# A nanobody against a PDDEXK-like domain protein

The starting nanobody sets all three CDRs against a largely helical patch of its target, the putative exodeoxyribonuclease 8 PDDEXK-like domain-containing protein from Lactobacillaceae. All structures and binding effects here are computed, not measured, and may be mistaken.

Target: MAKRYMSNSVYQYFLKCEANALFNLENPSIDEEPATPLLVGNYVHSYFESVESHESFVNKYSQFKNSSGKVKDLIHTKKGLRSDFQTAENMIKRLDDDDLFQYFYNDEDCEKESIVTGNMFGVPWKGKIDSLNVQKGYFCDIKTVDDLNKKHWSVDDHQWVSFFKDRHYATQMGMYKKMLQGMYHKPFSCYVFAVDKTQGNGLAAIEVPFEDMTEAVTSVEEHLPRVVQVEKHEAEPTRCEHCEYCKSTRQLTGFITDPEELIY

Starting nanobody: QVKLQESGGGLVQPGGSLRLSCASSVPISSFSAMGWYRQAPGKQRELVAGIIRSGYIEYADSVKGRFTISRDDAKNTVFLQMNSLTTEDTAVYYCNARNVRRGKRYQYWGQGTQVTVSS

A model of the two together, with the target as the first chain:
């Protein structure tokens, strides 16, 4: 049987809504047009990977073919670069001009877009590291965000949190750190460089706390067995009842008597 | 035409101190980063301490708490204060200055200065 790899994104989808995650895993979108935020993020990542990678990215999405065979330019209009990608260019310039970012991200020993794998709690896991320095024992990740200073309500924590906690980045980084330590038998520091889409293109350099990553990895150990059970159809997937998949597939099973239950 | 000149090396007893200087022939503000490397006989050159133009400082784990890197832009000089020296610190110490950008890396090395720690 072909080996399946778990990834942070798939894991997070299962935690968010098992029904939606399982449906998407079993019904991948063929030739679906990627969401603009994903394209903007990848525009930035490919630039810092290499000239060749960036040219390949731009060429691919300037000539995108959908399932009907029609070709679209997702990067440009007739007048030039689409506004979302002009914002991407501004974010690139902010990072490219920053001495701290360049010092770590582009050290001579760094390898770009490195595949990392490991057997994590009995499950094959795979990730891709933006910039990896095995010799110096660190790795870097670029995050593009809407606004670095915006607070986000956390239902689970019952408090306002940063974009970093809201997106569970300590889980992604902690799993990468653990896999790297298994591969190379040495400690690794994690540096996240974030740039925002605001007019000023704010920057942040984050050394991810060891304790945050350790806690997040422990949470993966706790929840991963359930995710595997659902993935294998050994348990019925839970429905969040709030995502678009759950909304579009819900059957009415009875009447509610308090309409305020519709607010969450 | 960029020249880096180290000074301050020498022989010292264990537990002693030395201060290394690296004078630059051009303004050190023209480099995105500067640092000190060392190479012991039979070993590869390793980073000791780095300082970025913006002020960030890093140290190798083996020297944290004992060594201090600093810069003086007015004197075009970078310093390495080395305290609590051990025989494991014996090496040639090199000054490095560089600009690091995507696809463009310029770096310059000094000639090196010998540091010997022995009783």
């Amino acid at each position: 049987m072909a080996k399946r790899y778990m990834s942070n994104s798939v894991y997070q989808y299962f935690l968010k809504c098992e029904a939606n995650a399982l449906f998407n895993l079993e019904n991948p979108s063929i030739d679906e047009e990627p969401a603009t935020p994903l394209l903007v993020g990848n525009y930035v990542h490919s630039y810092f990977e290499s000239v060749e990678s960036h040219e390949s990215f731009v060429n691919k999405y300037s000539q995108f073919k959908n399932s009907s065979g029609k070709v679209k330019d997702l990067i440009h209009t007739k007048k030039g670069l689409r506004s979302d990608f002009q914002t991407a260019e501004n974010m690139i310039k902010r990072l490219d001009d920053d001495d701290l970012f360049q010092y770590f991200y582009n050290d001579e020993d760094c390898e770009k877009e490195s595949i990392v794998t490991g057997n994590m709690f009995g499950v094959p896991w795979k990730g891709k590291i933006d910039s990896l320095n095995v010799q110096k024992g660190y790795f870097c990740d670029i995050k593009t965000v809407d606004d670095l200073n915006k607070k986000h309500w956390s239902v689970d924590d019952h408090q306002w949190v940063s974009f970093f906690k809201d997106r569970h980045y300590a889980t992604q980084m902690g799993m990468y750190k653990k896999m790297l330590q298994g591969m190379y038998h040495k400690p690794f520091s994690c540096y996240v460089f974030a740039v925002d889409k605001t007019q000023g293109n704010g920057l942040a350099a984050i050394e991810v706390p060891f304790e945050d990553m350790t806690e997040a990895v422990t949470s993966v150990e706790e929840h991963l067995p359930r995710v595997v059970q659902v993935e294998k159809h050994e348990a019925e997937p839970t429905r969040c009842e709030h995502c678009e998949y759950c909304k579009s597939t819900r059957q009415l099973t009875g009447f509610i008597t308090d309409p305020e239950e519709l607010i969450y | 035409q960029v020249k880096l000149q180290e000074s301050g090396g020498g022989l010292v007893q264990p537990g002693g101190s030395l201060r290394l200087s690296c004078a630059s022939s051009v303004p050190i503000s023209s480099f995105s980063a500067m640092g000190w490397y060392r190479q012991a006989p039979g070993k590869q050159r390793e980073l000791v301490a780095g300082i970025i133009r913006s002020g960030y400082i890093e140290y190798a784990d083996s020297v944290k708490g004992r060594f201090t890197i600093s810069r003086d832009d007015a004197k075009n000089t970078v310093f390495l204060q080395m305290n609590s020296l051990t025989t494991e610190d014996t090496a040639v110490y090199y000054c490095n200055a560089r600009n690091v950008r995507r696809g463009k890396r310029y770096q310059y090395w000094g000639q090196g200065t010998q540091v010997t720690v022995s009783s």

Numbering is sequential along each chain. In CDR2, I52, Y56 and E58 together cover target L100, Y103 and F104, while R53 pairs with target D99. CDR1 adds S32 against D99 and A33 against Y103. The arginine-rich CDR3 reaches target Y47 and residues from D96 to E108.

## CDR3 arginines and the CDR2 face

The first mutant, R to Y at position 98 with R to Q at position 101, comes out about level in the prediction with the start, which remains our reference. Salt bridges to target D107 and D99 disappear. Binder R105 gains hydrogen bonds to the target backbone, and a like-charge approach to target K136 is removed, which may compensate.

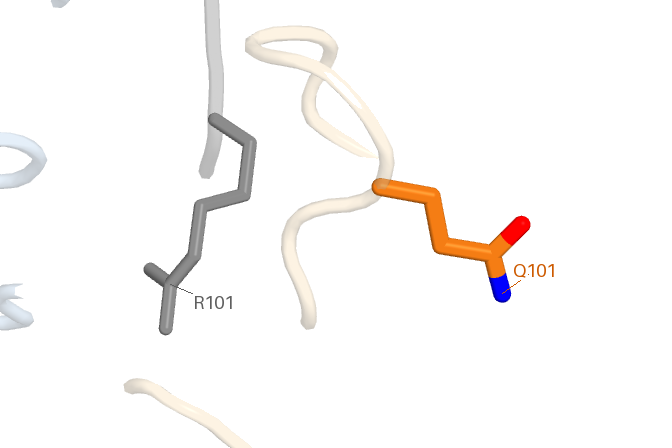
R to Q at position 101, old binder overlaid on the new pose, with the old side chain gray, the new orange, and no target residue (otherwise blue) close enough to draw. Throughout, dashed lines are the polar contacts of just the one model drawn; a bond that most other predictions lack is treated as absent in the text.

Pairing Y to D at position 56 with the same R to Q at position 101 falls far behind, with no reliable pose. Since the glutamine was tolerated before, the likelier cause is placing a charge where a ring covered the hydrophobic target residues L100 and F104.

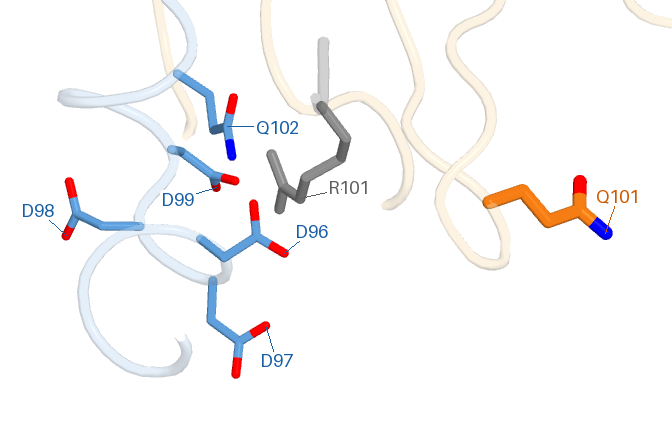
R to Q at position 101, overlaid on the earlier pose near target D96, D99 and Q102.

With S to T at position 29 and E to D at position 58, the design comes out ahead and becomes the reference. Position 29 has no stable contact either way, and both acids lie against target Y103 and hydrogen-bond to it. Aspartate may hold that bond with less flexibility, but the contacts do not explain the gain.

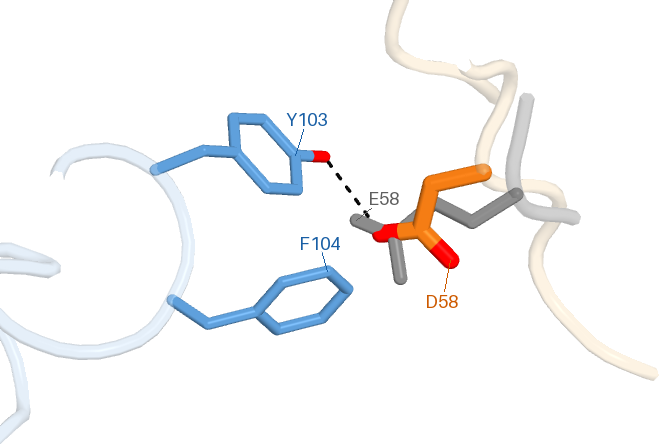
E to D at position 58, beside target Y103 and F104.

The prediction also puts V to P at position 100 with R to K at position 101 ahead, and both are carried forward. Proline touches target Q102 and N106, where the reference's valine reached only N106. Lysine trades arginine's Q102 contact for a hydrogen bond to the target D96 backbone. Proline may also steady the loop.

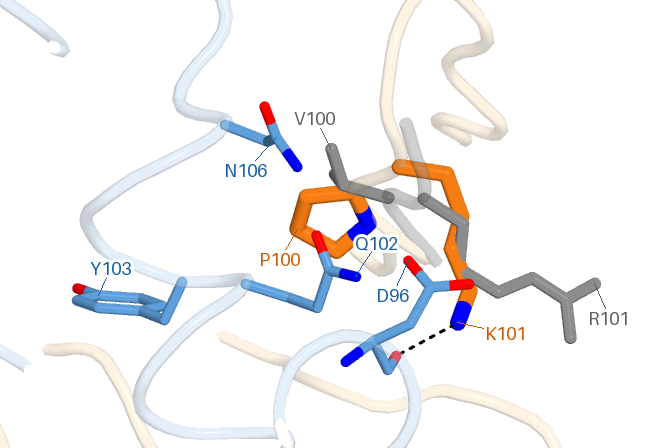
V to P at position 100 and R to K at position 101, with target D96, Q102 and N106.

## Around target Y103 and F104

I to L at position 52 with K to Q at position 101 comes out behind. Leucine keeps the contacts with target D99, L100 and Y103, but glutamine loses the D96 bond, and binder P100 leaves target N106. Either a looser CDR3 or leucine's different shape could be responsible.

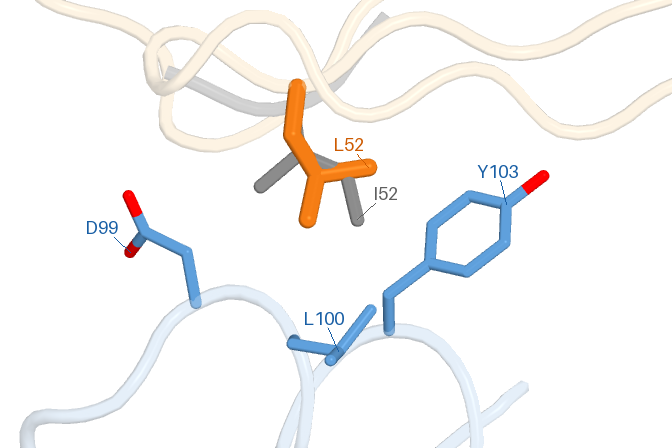
I to L at position 52, against target D99, L100 and Y103.

A mutant carrying D to N at position 58 and K to Y at position 101 lands far behind. Asparagine still hydrogen-bonds to target Y103, while tyrosine only grazes target Q102, and the D96 and N106 contacts go again. These losses resemble the previous mutant's, so they leave the larger drop unexplained.

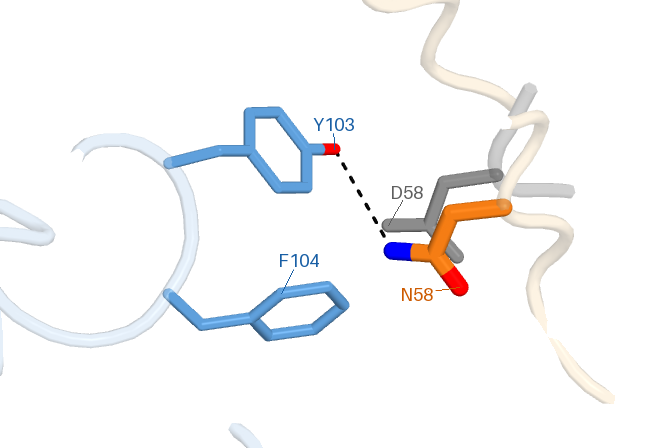
D to N at position 58, beside target Y103 and F104.

Y to V at position 56 with R to I at position 102 also trails by a wide margin. Valine reaches target L100 but not F104. Isoleucine gives up arginine's contacts with target Y47 and V51, including a backbone hydrogen bond, and binder P100 and K101 lose their contacts too. Both loops appear to suffer from the shorter side chains.

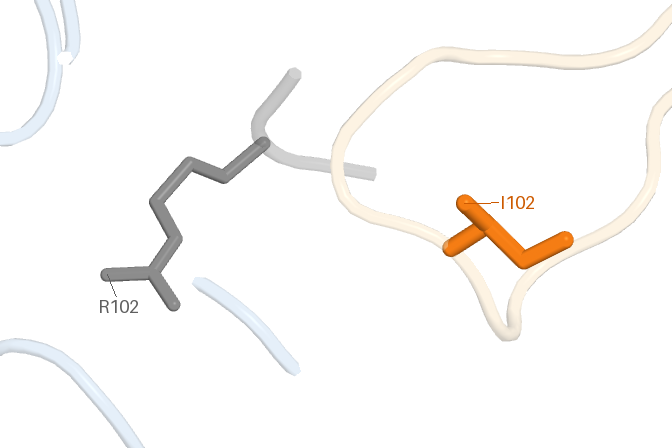
R to I at position 102, old binder overlaid on the new pose, with no target residue close enough to draw.

Combining I to F at position 52 with D to L at position 58 leaves the design far behind, and its placement is uncertain. Both original residues meet target Y103. Phenylalanine may crowd that ring, and leucine's side chain cannot hydrogen-bond to it.

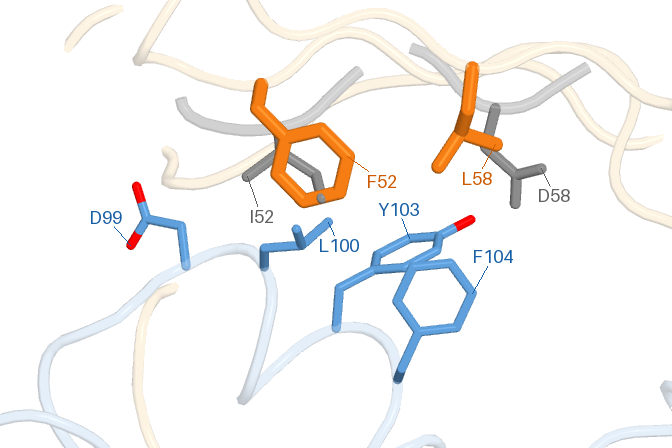
I to F at position 52 and D to L at position 58, with target D99, L100, Y103 and F104.

## The acidic flanks at target D99, D107 and E108

R to N at position 53 with R to K at position 98 comes out behind in the prediction. The salt bridges to target D99 and D107 both vanish. Lysine keeps the charge yet finds no lasting partner, suggesting that this pairing needs arginine's reach.

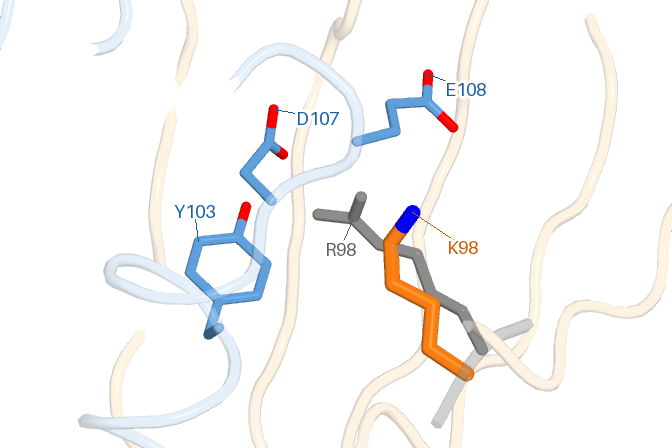
R to K at position 98, near target Y103, D107 and E108.

Substituting S to H at position 32 and Q to Y at position 107 puts the mutant behind. Histidine adds a hydrogen bond to target D99, and tyrosine replaces a bond to target E108 with bonds to the N106 and E108 backbone. Binder K101 and R102, however, lose their bonds to the target backbone, which may outweigh the additions.

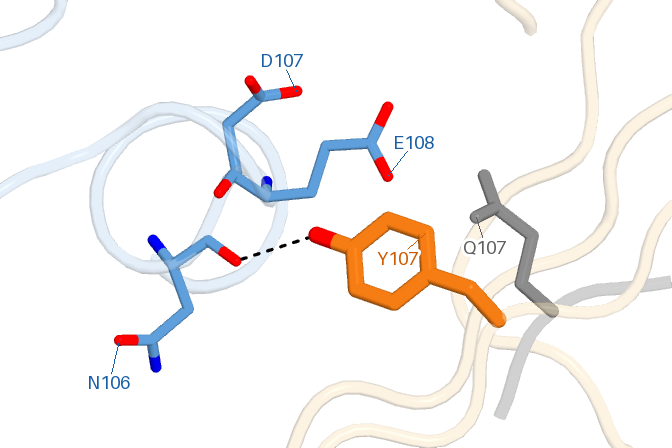
Q to Y at position 107, with target N106, D107 and E108.

I to G at position 52 with R to L at position 105 drops far behind and yields no trustworthy pose. Glycine removes the side chain that covered target D99, L100 and Y103, while leucine replaces a positive residue beside target E108. Either loss could matter.

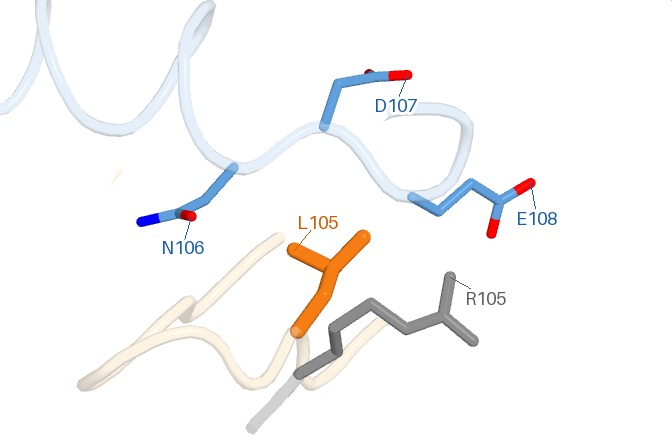
R to L at position 105, with target N106, D107 and E108.

Two threonines, S to T at position 32 and P to T at position 100, come out behind. Position 32 still meets target D99, but position 100 loses target Q102, and binder K101 now touches target D96 without hydrogen-bonding. Losing proline's restraint may unsettle the loop.

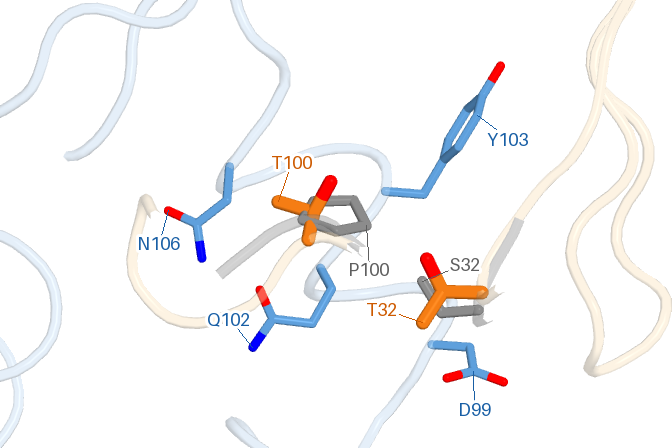
S to T at position 32 and P to T at position 100, with target D99, Q102 and N106.

## CDR2 and its neighbouring loops

R to K at position 53 with D to V at position 58 ends up far behind. Lysine only brushes target D99, losing the salt bridge, and valine touches target Y103 without a hydrogen bond. The pose shifts, as though these polar contacts help align CDR2.

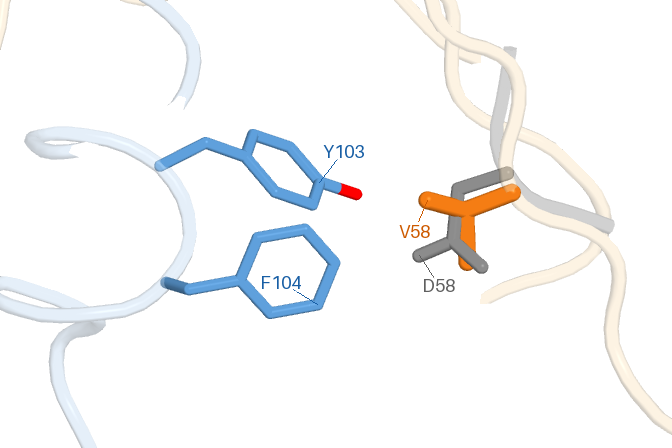
D to V at position 58, beside target Y103 and F104.

For R to N at position 53 with Y to F at position 56, the prediction places the mutant behind. Phenylalanine preserves the contacts with target L100 and F104, whereas asparagine forfeits the D99 salt bridge. That is the more visible loss, though the missing hydroxyl may also count.

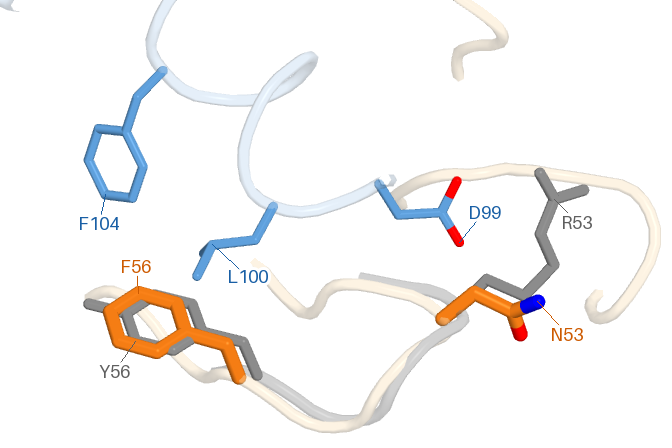
R to N at position 53 and Y to F at position 56, with target D99, L100 and F104.

S to N at position 32 with R to P at position 105 comes out ahead and becomes the reference. Where serine simply touched target D99, asparagine hydrogen-bonds to its side chain and backbone. Proline rests against target D107 as well as E108. These gains seem to outweigh the lost contacts with target N106 and D96, though neither substitution is tested alone.

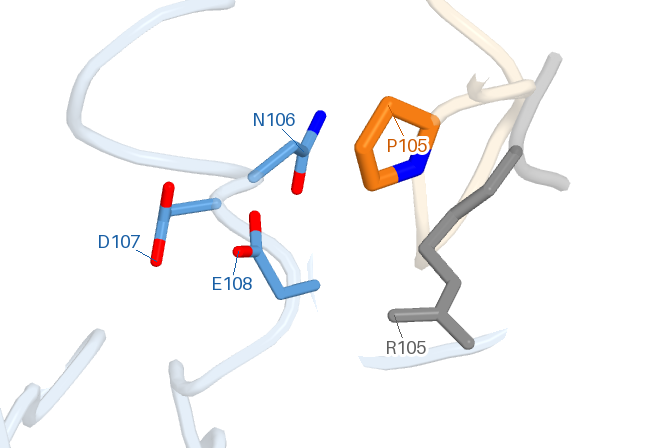
R to P at position 105, with target N106, D107 and E108.

Y to F at position 56 with P to T at position 100 falls behind this reference. The ring keeps its contacts and threonine adds target N106 to Q102, but binder K104 lets go of target E108. The cost may therefore lie in the shape of CDR3.

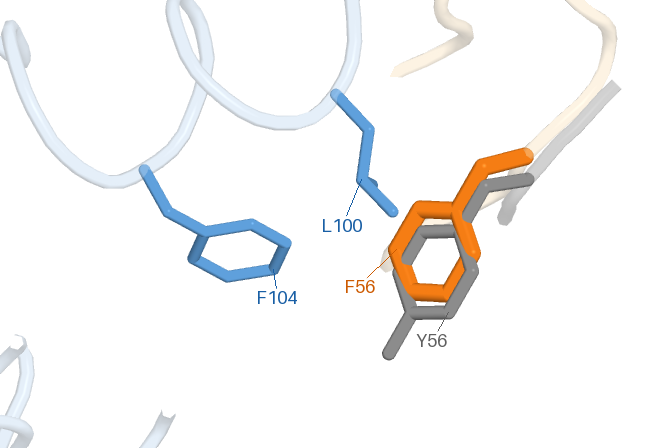
Y to F at position 56, against target L100 and F104.

## The interface as a whole

The best design comes out far ahead of the start in the prediction, and carries T29, N32, D58, P100, K101 and P105 in a confidently modelled interface.

Best design: QVKLQESGGGLVQPGGSLRLSCASSVPITSFNAMGWYRQAPGKQRELVAGIIRSGYIDYADSVKGRFTISRDDAKNTVFLQMNSLTTEDTAVYYCNARNPKRGKPYQYWGQGTQVTVSS

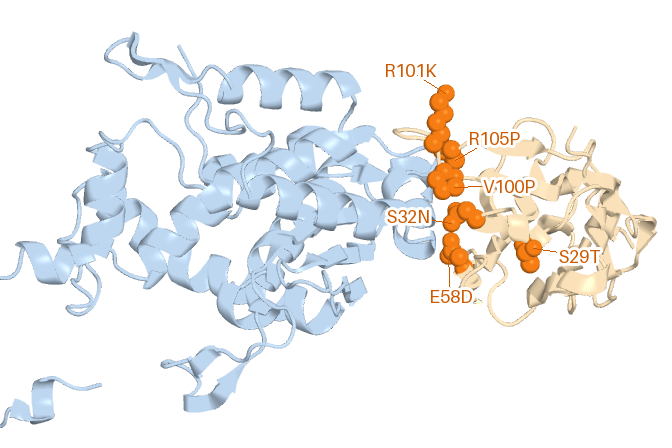
The whole complex, target pale blue and nanobody pale orange, with side chains that differ from the start as orange spheres.

The predictions favor a binder that covers target L100, Y103 and F104 with isoleucine at 52 and tyrosine at 56, and offers Y103 a short hydrogen-bonding acid at 58. Around that patch, they favor asparagine at 32 and arginine at 53 for target D99, arginine at 102 for target Y47 and V51, and prolines at 100 and 105 along target Q102 to E108. Binder R98 pairs with target D107 and E108, although an early mutant replaced it and R101 without net cost.

The changes to avoid are shrinking or charging position 56, greatly altering the size of 52, putting hydrophobic residues at 58, and removing the arginines at 53 or 102. Because the substitutions came in pairs, each of these preferences is an inference.